A binder at this site must cover aliphatic and aromatic side chains while also accommodating the charged groups and exposed backbone beside them. The site, formed mostly by helices and loops, belongs to an excisionase-family DNA binding domain protein from Coriobacteriia, and the sequence used may be one domain of it. The binder is a nanobody, numbered sequentially along its chain. However plausible, the structures and binding effects described here are computed, not measured.

Target: MSSVIEDLAALPRFLTVKETCAFLGVSASTVKRFVKSGDLRQWTPERGHRKITRDSVARLVGVDPACIPNRRKSTE

Starting design: QLQLVESGGGLVQAGGSLRLSCTASGSSYRSGWFRQGPGKEREFVAVISSSTGSTYYVDSVKGRFTISRDNAKNTLYLQMNSLKSEDTAVYYCAATLRPYTNFNYWGKGTRVTVSS

Predicted starting complex, target first:
Amino acid sequence: MSSVIEDLAALPRFLTVKETCAFLGVSASTVKRFVKSGDLRQWTPERGHRKITRDSVARLVGVDPACIPNRRKSTE
Amino acid sequence: QLQLVESGGGLVQAGGSLRLSCTASGSSYRSGWFRQGPGKEREFVAVISSSTGSTYYVDSVKGRFTISRDNAKNTLYLQMNSLKSEDTAVYYCAATLRPYTNFNYWGKGTRVTVSS
Repeated sequence: MSSVIEDLAALPRFLTVKETCAFLGVSASTVKRFVKSGDLRQWTPERGHRKITRDSVARLVGVDPACIPNRRKSTE
Repeated sequence: QLQLVESGGGLVQAGGSLRLSCTASGSSYRSGWFRQGPGKEREFVAVISSSTGSTYYVDSVKGRFTISRDNAKNTLYLQMNSLKSEDTAVYYCAATLRPYTNFNYWGKGTRVTVSS
């Protein structure tokens, strides 16, 4: 049995665009529009490809990122 | 302070339609609809950005529900078509005033009951 909060907790803190598309069920162009509008937040590391913050995905679907539990496979 | 008041809920037969309204006391940056069914956690339904009109829907309502906004009236709408019994819930309007912030403003909800 999974809730949205549990599903979010299983995601990395920084998602690829592909991972974001898969979680939200939307196209890459929709993700891009949400980044442009400020409804999703992009983060770009010094090396590597642009990422979407999990916190912004959570906010988009009405979950306070502070409510996402710190889940670790070794403790669960 | 932003005040949000939902209206338009009621009893409707499966296959029917209903339009919810949410009147806000001021403008918002992003607003949306959430719902909580009996014995369930509150779930996301739809969101619209007031700045660009970009929308996003939960899969279970795509093609059936349409979110829209009248910025001049600070009113958010949810047009619900082809209603199913699983759409039965209290529907909440929610908003944020700035990018990259939580939905911090919530209405009290309006009840929608879909009978089969």

The first variant changes tyrosine 56 to methionine, and the predicted outcome is improved binding. The tyrosine hydrogen-bonds to the backbone of target Leu24 and lies against Leu24, Val26, Phe34 and Val61. Methionine gives up that bond and rests on target Leu24, Val26 and Leu60, while binder Tyr100 gains a backbone-to-backbone hydrogen bond with target Gly38. A flexible, nonpolar chain may fit this hydrophobic patch more easily than a rigid ring. The substitution is carried forward.

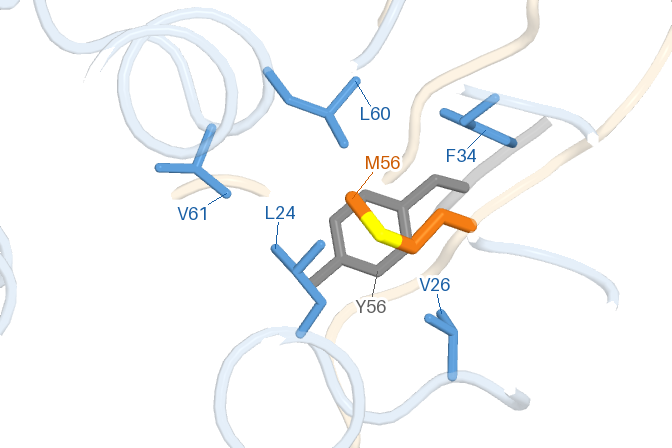
Tyrosine 56 (old side chain, gray) to methionine (new, orange), with target Leu24, Val26, Phe34, Leu60 and Val61 in blue. In every panel, a dashed line is a polar contact in that particular model; the description keeps to bonds found in a majority of the models.

With arginine 30 to tyrosine, threonine 52 to leucine and phenylalanine 103 to asparagine, the binder's hold is expected to loosen greatly. The original residues supply a salt bridge to target Asp39 and contacts with Ser37 and Gly62, respectively. The variant cannot be placed reliably on the target, so the missing charge is only one possible cause.

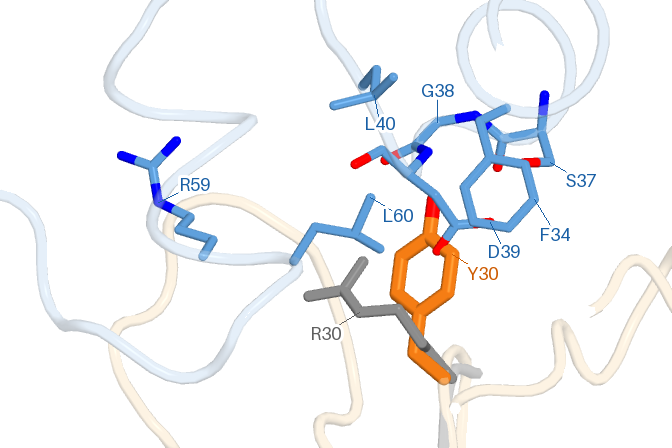
Arginine 30 to tyrosine, overlaid on the earlier design's pose, near target Phe34, Asp39 and Leu60.

The forecast for serine 49 to aspartate, tyrosine 100 to tryptophan and phenylalanine 103 to isoleucine is much worse binding. Beforehand, Ser49 hydrogen-bonds to target Asp39, Tyr100 meets Gly38 and Arg41, and Phe103 covers Gly62. No dependable complex emerges afterward. A carboxylate beside target Asp39 could be repelled, although that substitution is not tested alone.

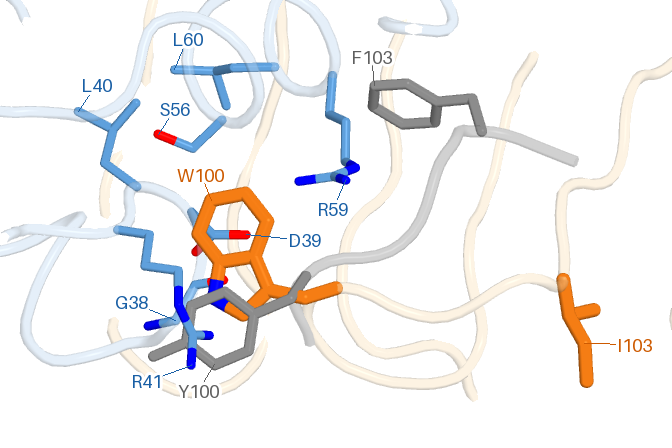
Tyrosine 100 to tryptophan and phenylalanine 103 to isoleucine, overlaid on the earlier design's pose, with target Gly38, Arg41, Arg59 and Leu60.

Another variant combines arginine 30 to histidine, valine 47 to phenylalanine and serine 51 to leucine. The predicted outcome is a steep decline. In the best design so far, Arg30 pairs with target Asp39, Val47 sits against target Phe34 and Leu60, and Ser51 grazes Ser37. The new binding geometry is uncertain, but a lost salt bridge and crowding at position 47 are both plausible.

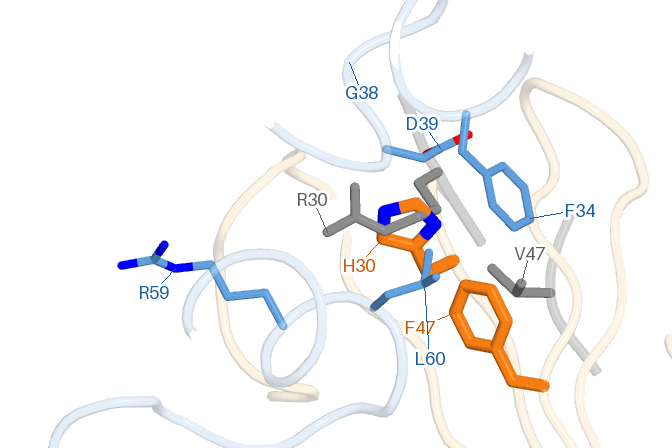
Arginine 30 to histidine and valine 47 to phenylalanine, with target Phe34, Asp39 and Leu60.

Given asparagine 102 to glutamine, the modelled hold loosens. Asparagine hydrogen-bonds to target Arg59 and Asp64, whereas glutamine touches both but bonds only to Asp64. The backbone of binder Tyr100 picks up a bond to Arg59, apparently without compensating. The extra methylene may push the amide out of its best position.

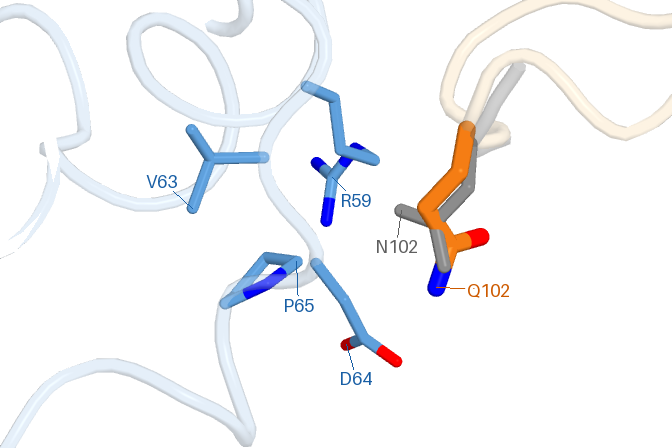
Asparagine 102 to glutamine, beside target Arg59 and Asp64.

For asparagine 102 to tyrosine, the prediction is far worse binding. The small amide that links target Arg59 and Asp64 is gone, and no trustworthy bound arrangement is found. Together with the glutamine result, this suggests that the position tolerates larger side chains poorly.

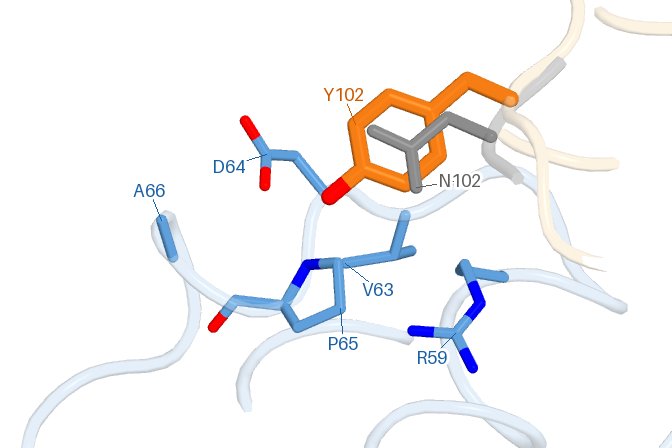
Asparagine 102 to tyrosine, with target Arg59, Val63, Asp64 and Pro65.

The next variant carries serine 54 to phenylalanine, tyrosine 100 to glycine and threonine 101 to serine, and computed binding declines. Position 54 still touches target Phe34 but loses its hydrogen bond to Arg33. Gly100 only brushes target Gly38 and Arg59, forfeiting tyrosine's backbone bond and its packing against Gly38 and Arg41. Position 101 stays at the edge of target Arg59. Elsewhere, binder Arg30 gains contact with Leu60 and binder Ser49 loses its bond to Asp39. Any of these losses could contribute.

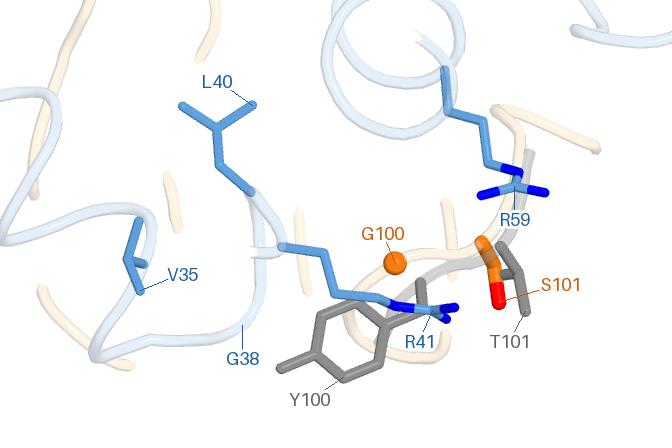
Tyrosine 100 to glycine and threonine 101 to serine, with target Gly38, Arg41 and Arg59.

When methionine 56 to tyrosine, arginine 98 to tyrosine and tyrosine 100 to asparagine are present together, the hold is predicted to weaken sharply. Arg98 has no stable target partner, but Met56 covers the patch around target Leu24 and Tyr100 lies along Gly38 and Arg41. Disturbing both areas may explain the result, though the variant's own contacts cannot be assigned with confidence.

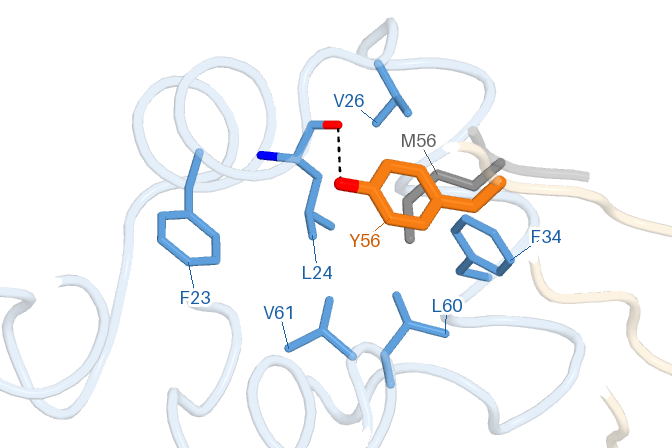
Methionine 56 to tyrosine, among target Leu24, Val26, Phe34, Leu60 and Val61.

The expectation for tyrosine 100 to leucine is worse binding. Leucine keeps the backbone bond to target Gly38, still touches Gly38 and Arg41, and additionally reaches Leu40. These contacts do not explain the decline. One possibility is that a flat aromatic ring suits the glycine backbone and arginine side chain better than a branched aliphatic group does.

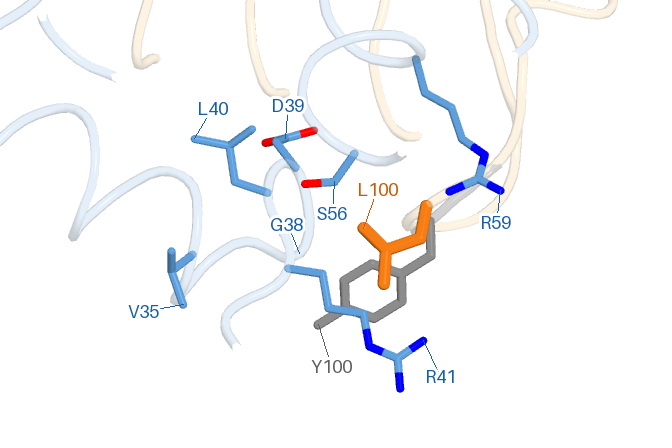
Tyrosine 100 to leucine, with target Gly38, Leu40 and Arg41.

A change of serine 54 to alanine gives a predicted improvement. Serine hydrogen-bonds to target Arg33 and touches Phe34, while alanine nestles against both. A methyl group may suit the aromatic ring and arginine's aliphatic stem, since a hydroxyl must shed water to bind and its hydrogen bond need not repay that cost. Ala54 joins Met56 in the best design so far.

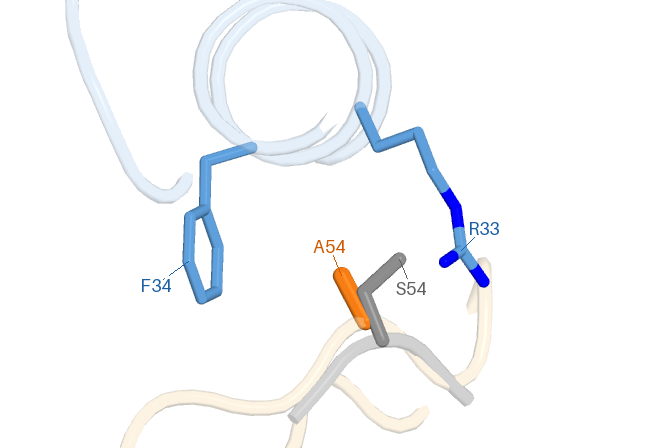
Serine 54 to alanine, beside target Arg33 and Phe34.

With serine 31 to methionine, the hold is expected to stay about the same. Neither side chain makes lasting contact with the target, which probably explains the indifference. Serine is retained.

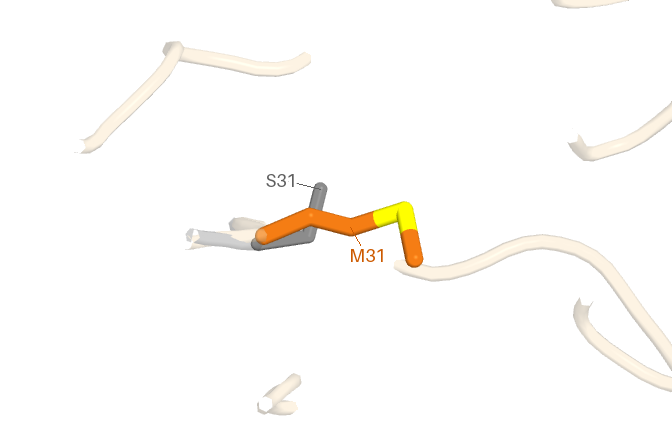
Serine 31 to methionine, with no target residue near enough to draw.

For tyrosine 29 to isoleucine, glycine 53 to glutamine and phenylalanine 103 to tryptophan, the prediction is better binding. Ile29 loses tyrosine's bond to the backbone of target Ser37 and only skims Ser37 and Asp39, while position 53 remains marginal to Arg33. Where Phe103 rests on target Gly62, Trp103 hydrogen-bonds to the backbone of Arg59 and Leu60, consistent with the indole offering a donor that phenylalanine lacks. Binder Thr52 also gains a bond to the backbone of target Arg33 and contacts with Arg33 and Lys36. No substitution can be credited alone, and all three are carried forward.

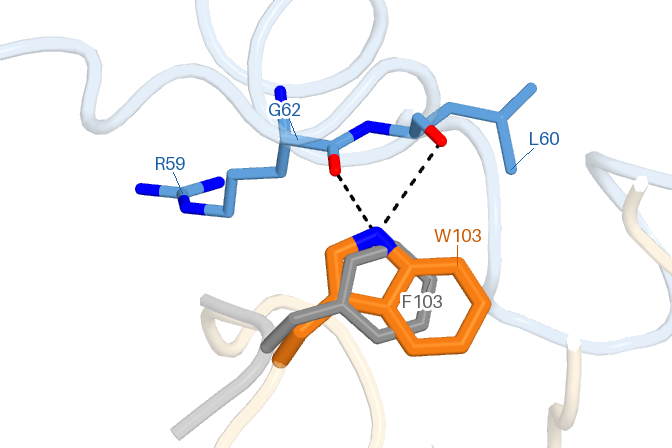
Phenylalanine 103 to tryptophan, with target Arg59, Leu60 and Gly62.

The following variant changes arginine 30 to isoleucine. The computed outcome is a large decline. Isoleucine still touches target Asp39 but cannot form arginine's salt bridge, and binder Trp103 loses its bond to the backbone of Leu60. This isolated substitution supports the inference that charge pairing matters here, in line with the earlier variants bearing tyrosine or histidine.

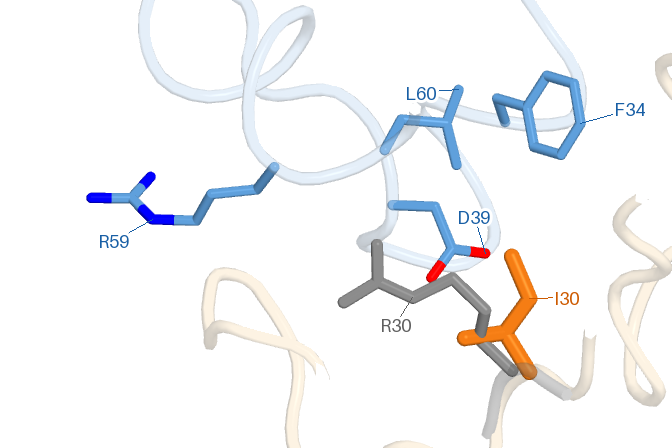
Arginine 30 to isoleucine, with target Phe34, Asp39, Arg59 and Leu60.

Given alanine 54 to serine, methionine 56 to tyrosine and tryptophan 103 to phenylalanine, the modelled hold loosens greatly. Ser54 regains its bond to target Arg33, Tyr56 trades Val26 and Leu60 for Val61, and Phe103 returns to Gly62 without tryptophan's bonds to the backbone. Binder Val47 also leaves target Phe34, and Thr52 loses its bond to the Arg33 backbone and its contact with Lys36. These reversions leave only Ile29 and Gln53 changed from the start, and that pair appears unable to sustain the gains.

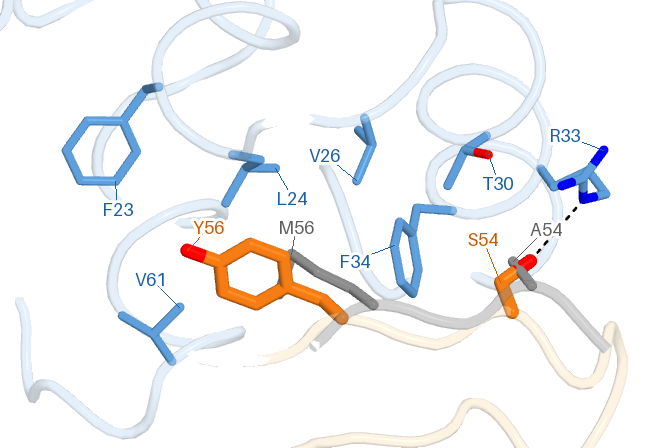
Methionine 56 to tyrosine and alanine 54 to serine, with target Leu24, Val26, Arg33, Phe34 and Val61.

The forecast for tyrosine 100 to isoleucine is much worse binding. Like leucine, isoleucine preserves the backbone bond to target Gly38 and the contacts with Gly38 and Arg41, and adds Leu40. Again the contacts offer no explanation, but both results suggest that tyrosine supplies something a branched aliphatic chain cannot.

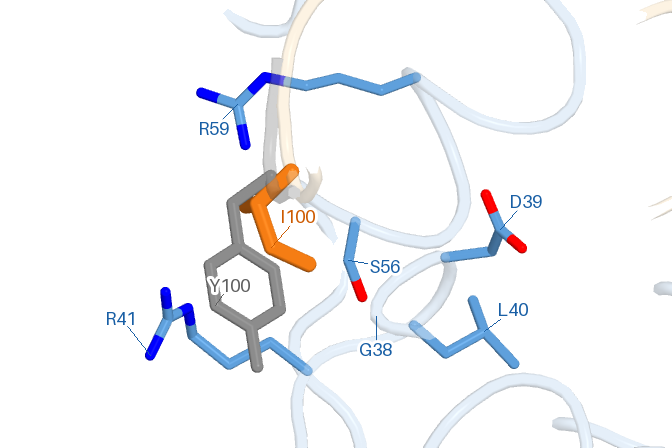
Tyrosine 100 to isoleucine, near target Gly38, Leu40 and Arg41.

A further variant combines arginine 30 to glutamate, proline 99 to glutamine and tyrosine 100 to tryptophan, and predicted binding falls steeply. It replaces the partner of target Asp39 along with the proline and tyrosine that lie against Gly38, and yields no credible bound structure. Repulsion between glutamate and Asp39 is a reasonable suspect, though the other substitutions may contribute.

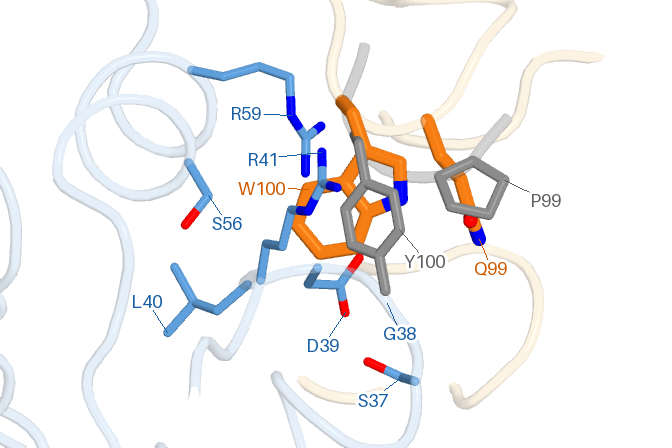
Tyrosine 100 to tryptophan and proline 99 to glutamine, with target Gly38, Asp39 and Arg41.

With isoleucine 29 to leucine, the predicted hold is essentially unchanged. Both isomers make only glancing contact with target Ser37 and Asp39, so their branching probably matters little. Isoleucine stays.

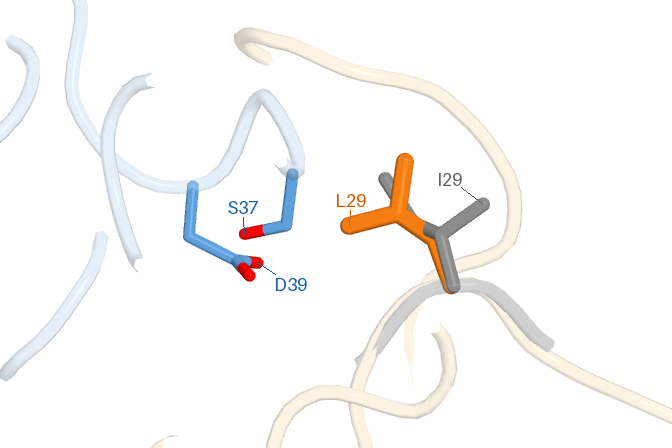
Isoleucine 29 to leucine, beside target Ser37 and Asp39.

For serine 49 to methionine, the expectation is far worse binding. In the best design so far, serine touches target Phe34 and hydrogen-bonds to Ser37 and Asp39. Methionine contacts Phe34 and Asp39 but makes neither bond. Binder Val47 also loses target Phe34, while Thr52 loses its Lys36 contact and its bond to the Arg33 backbone. The larger side chain may therefore displace its neighbors as well as remove polar interactions.

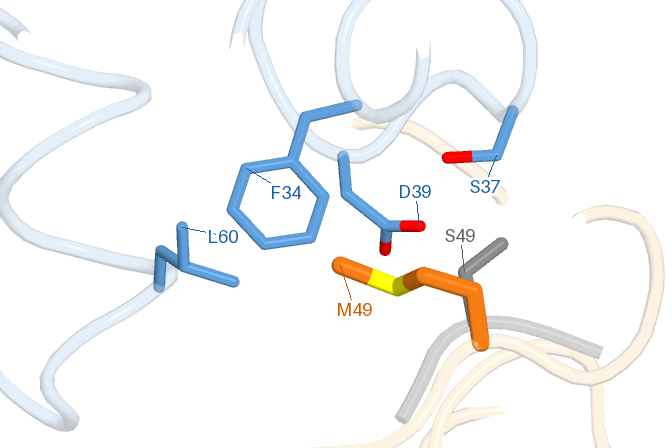
Serine 49 to methionine, with target Phe34, Ser37, Asp39 and Leu60.

A change of threonine 52 to serine leaves computed binding about the same. Serine still touches target Arg33 and bonds to its backbone, but the bond from the binder's own backbone and the contacts with Lys36 and Ser37 disappear. The shared hydroxyl may matter more than threonine's methyl group. Threonine is kept.

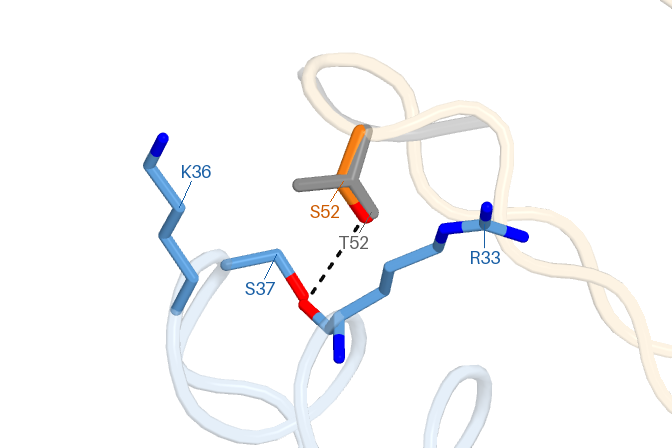
Threonine 52 to serine, with target Arg33, Lys36 and Ser37.

The best design overall carries tyrosine 29 to isoleucine, glycine 53 to glutamine, serine 54 to alanine, tyrosine 56 to methionine and phenylalanine 103 to tryptophan. It is predicted to bind far better than the starting design, and its interface is modelled with confidence.

Final design: QLQLVESGGGLVQAGGSLRLSCTASGSSIRSGWFRQGPGKEREFVAVISSSTQATMYVDSVKGRFTISRDNAKNTLYLQMNSLKSEDTAVYYCAATLRPYTNWNYWGKGTRVTVSS

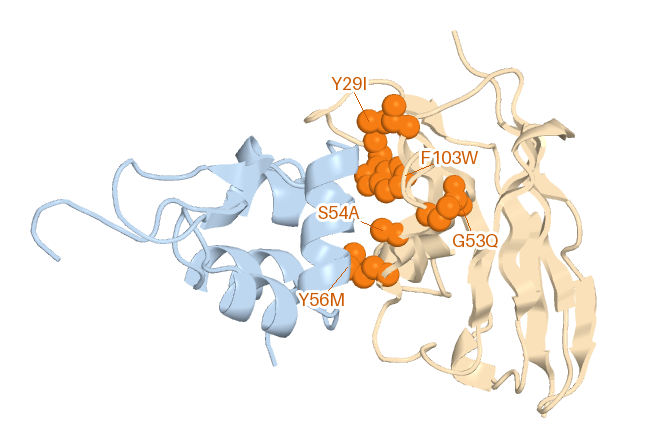
The whole final complex, with the target in pale blue, the binder in pale orange and the side chains that differ from the start as orange spheres.

Against this target, the predictions favor closely fitted nonpolar packing beside a polar anchor at target Asp39. That anchor calls for a positively charged arginine at binder position 30 and a small hydroxyl at position 49. The hydrophobic patch of target Leu24, Val26, Phe34 and Leu60 favors flexible methionine over tyrosine at binder position 56, and alanine is preferred to serine at nearby position 54. Binder Val47 also meets this patch, while the binder's own Phe34 and Phe44 cover target Val61, although none of these is tested alone.

Along the rest of the interface, the predictions favor tyrosine at binder position 100, against target Gly38 and Arg41, and compact asparagine at 102, beside Arg59 and Asp64. Tryptophan at 103 offers a hydrogen-bond donor to the target backbone, though its support comes only from combined substitutions. Position 52 accepts threonine or serine, and the peripheral positions 29 and 31 tolerate the single substitutions tried. The changes to avoid are removing the positive charge at 30, enlarging 49 or 102, placing a branched aliphatic chain at 100 and, more tentatively, bringing an acidic side chain near target Asp39.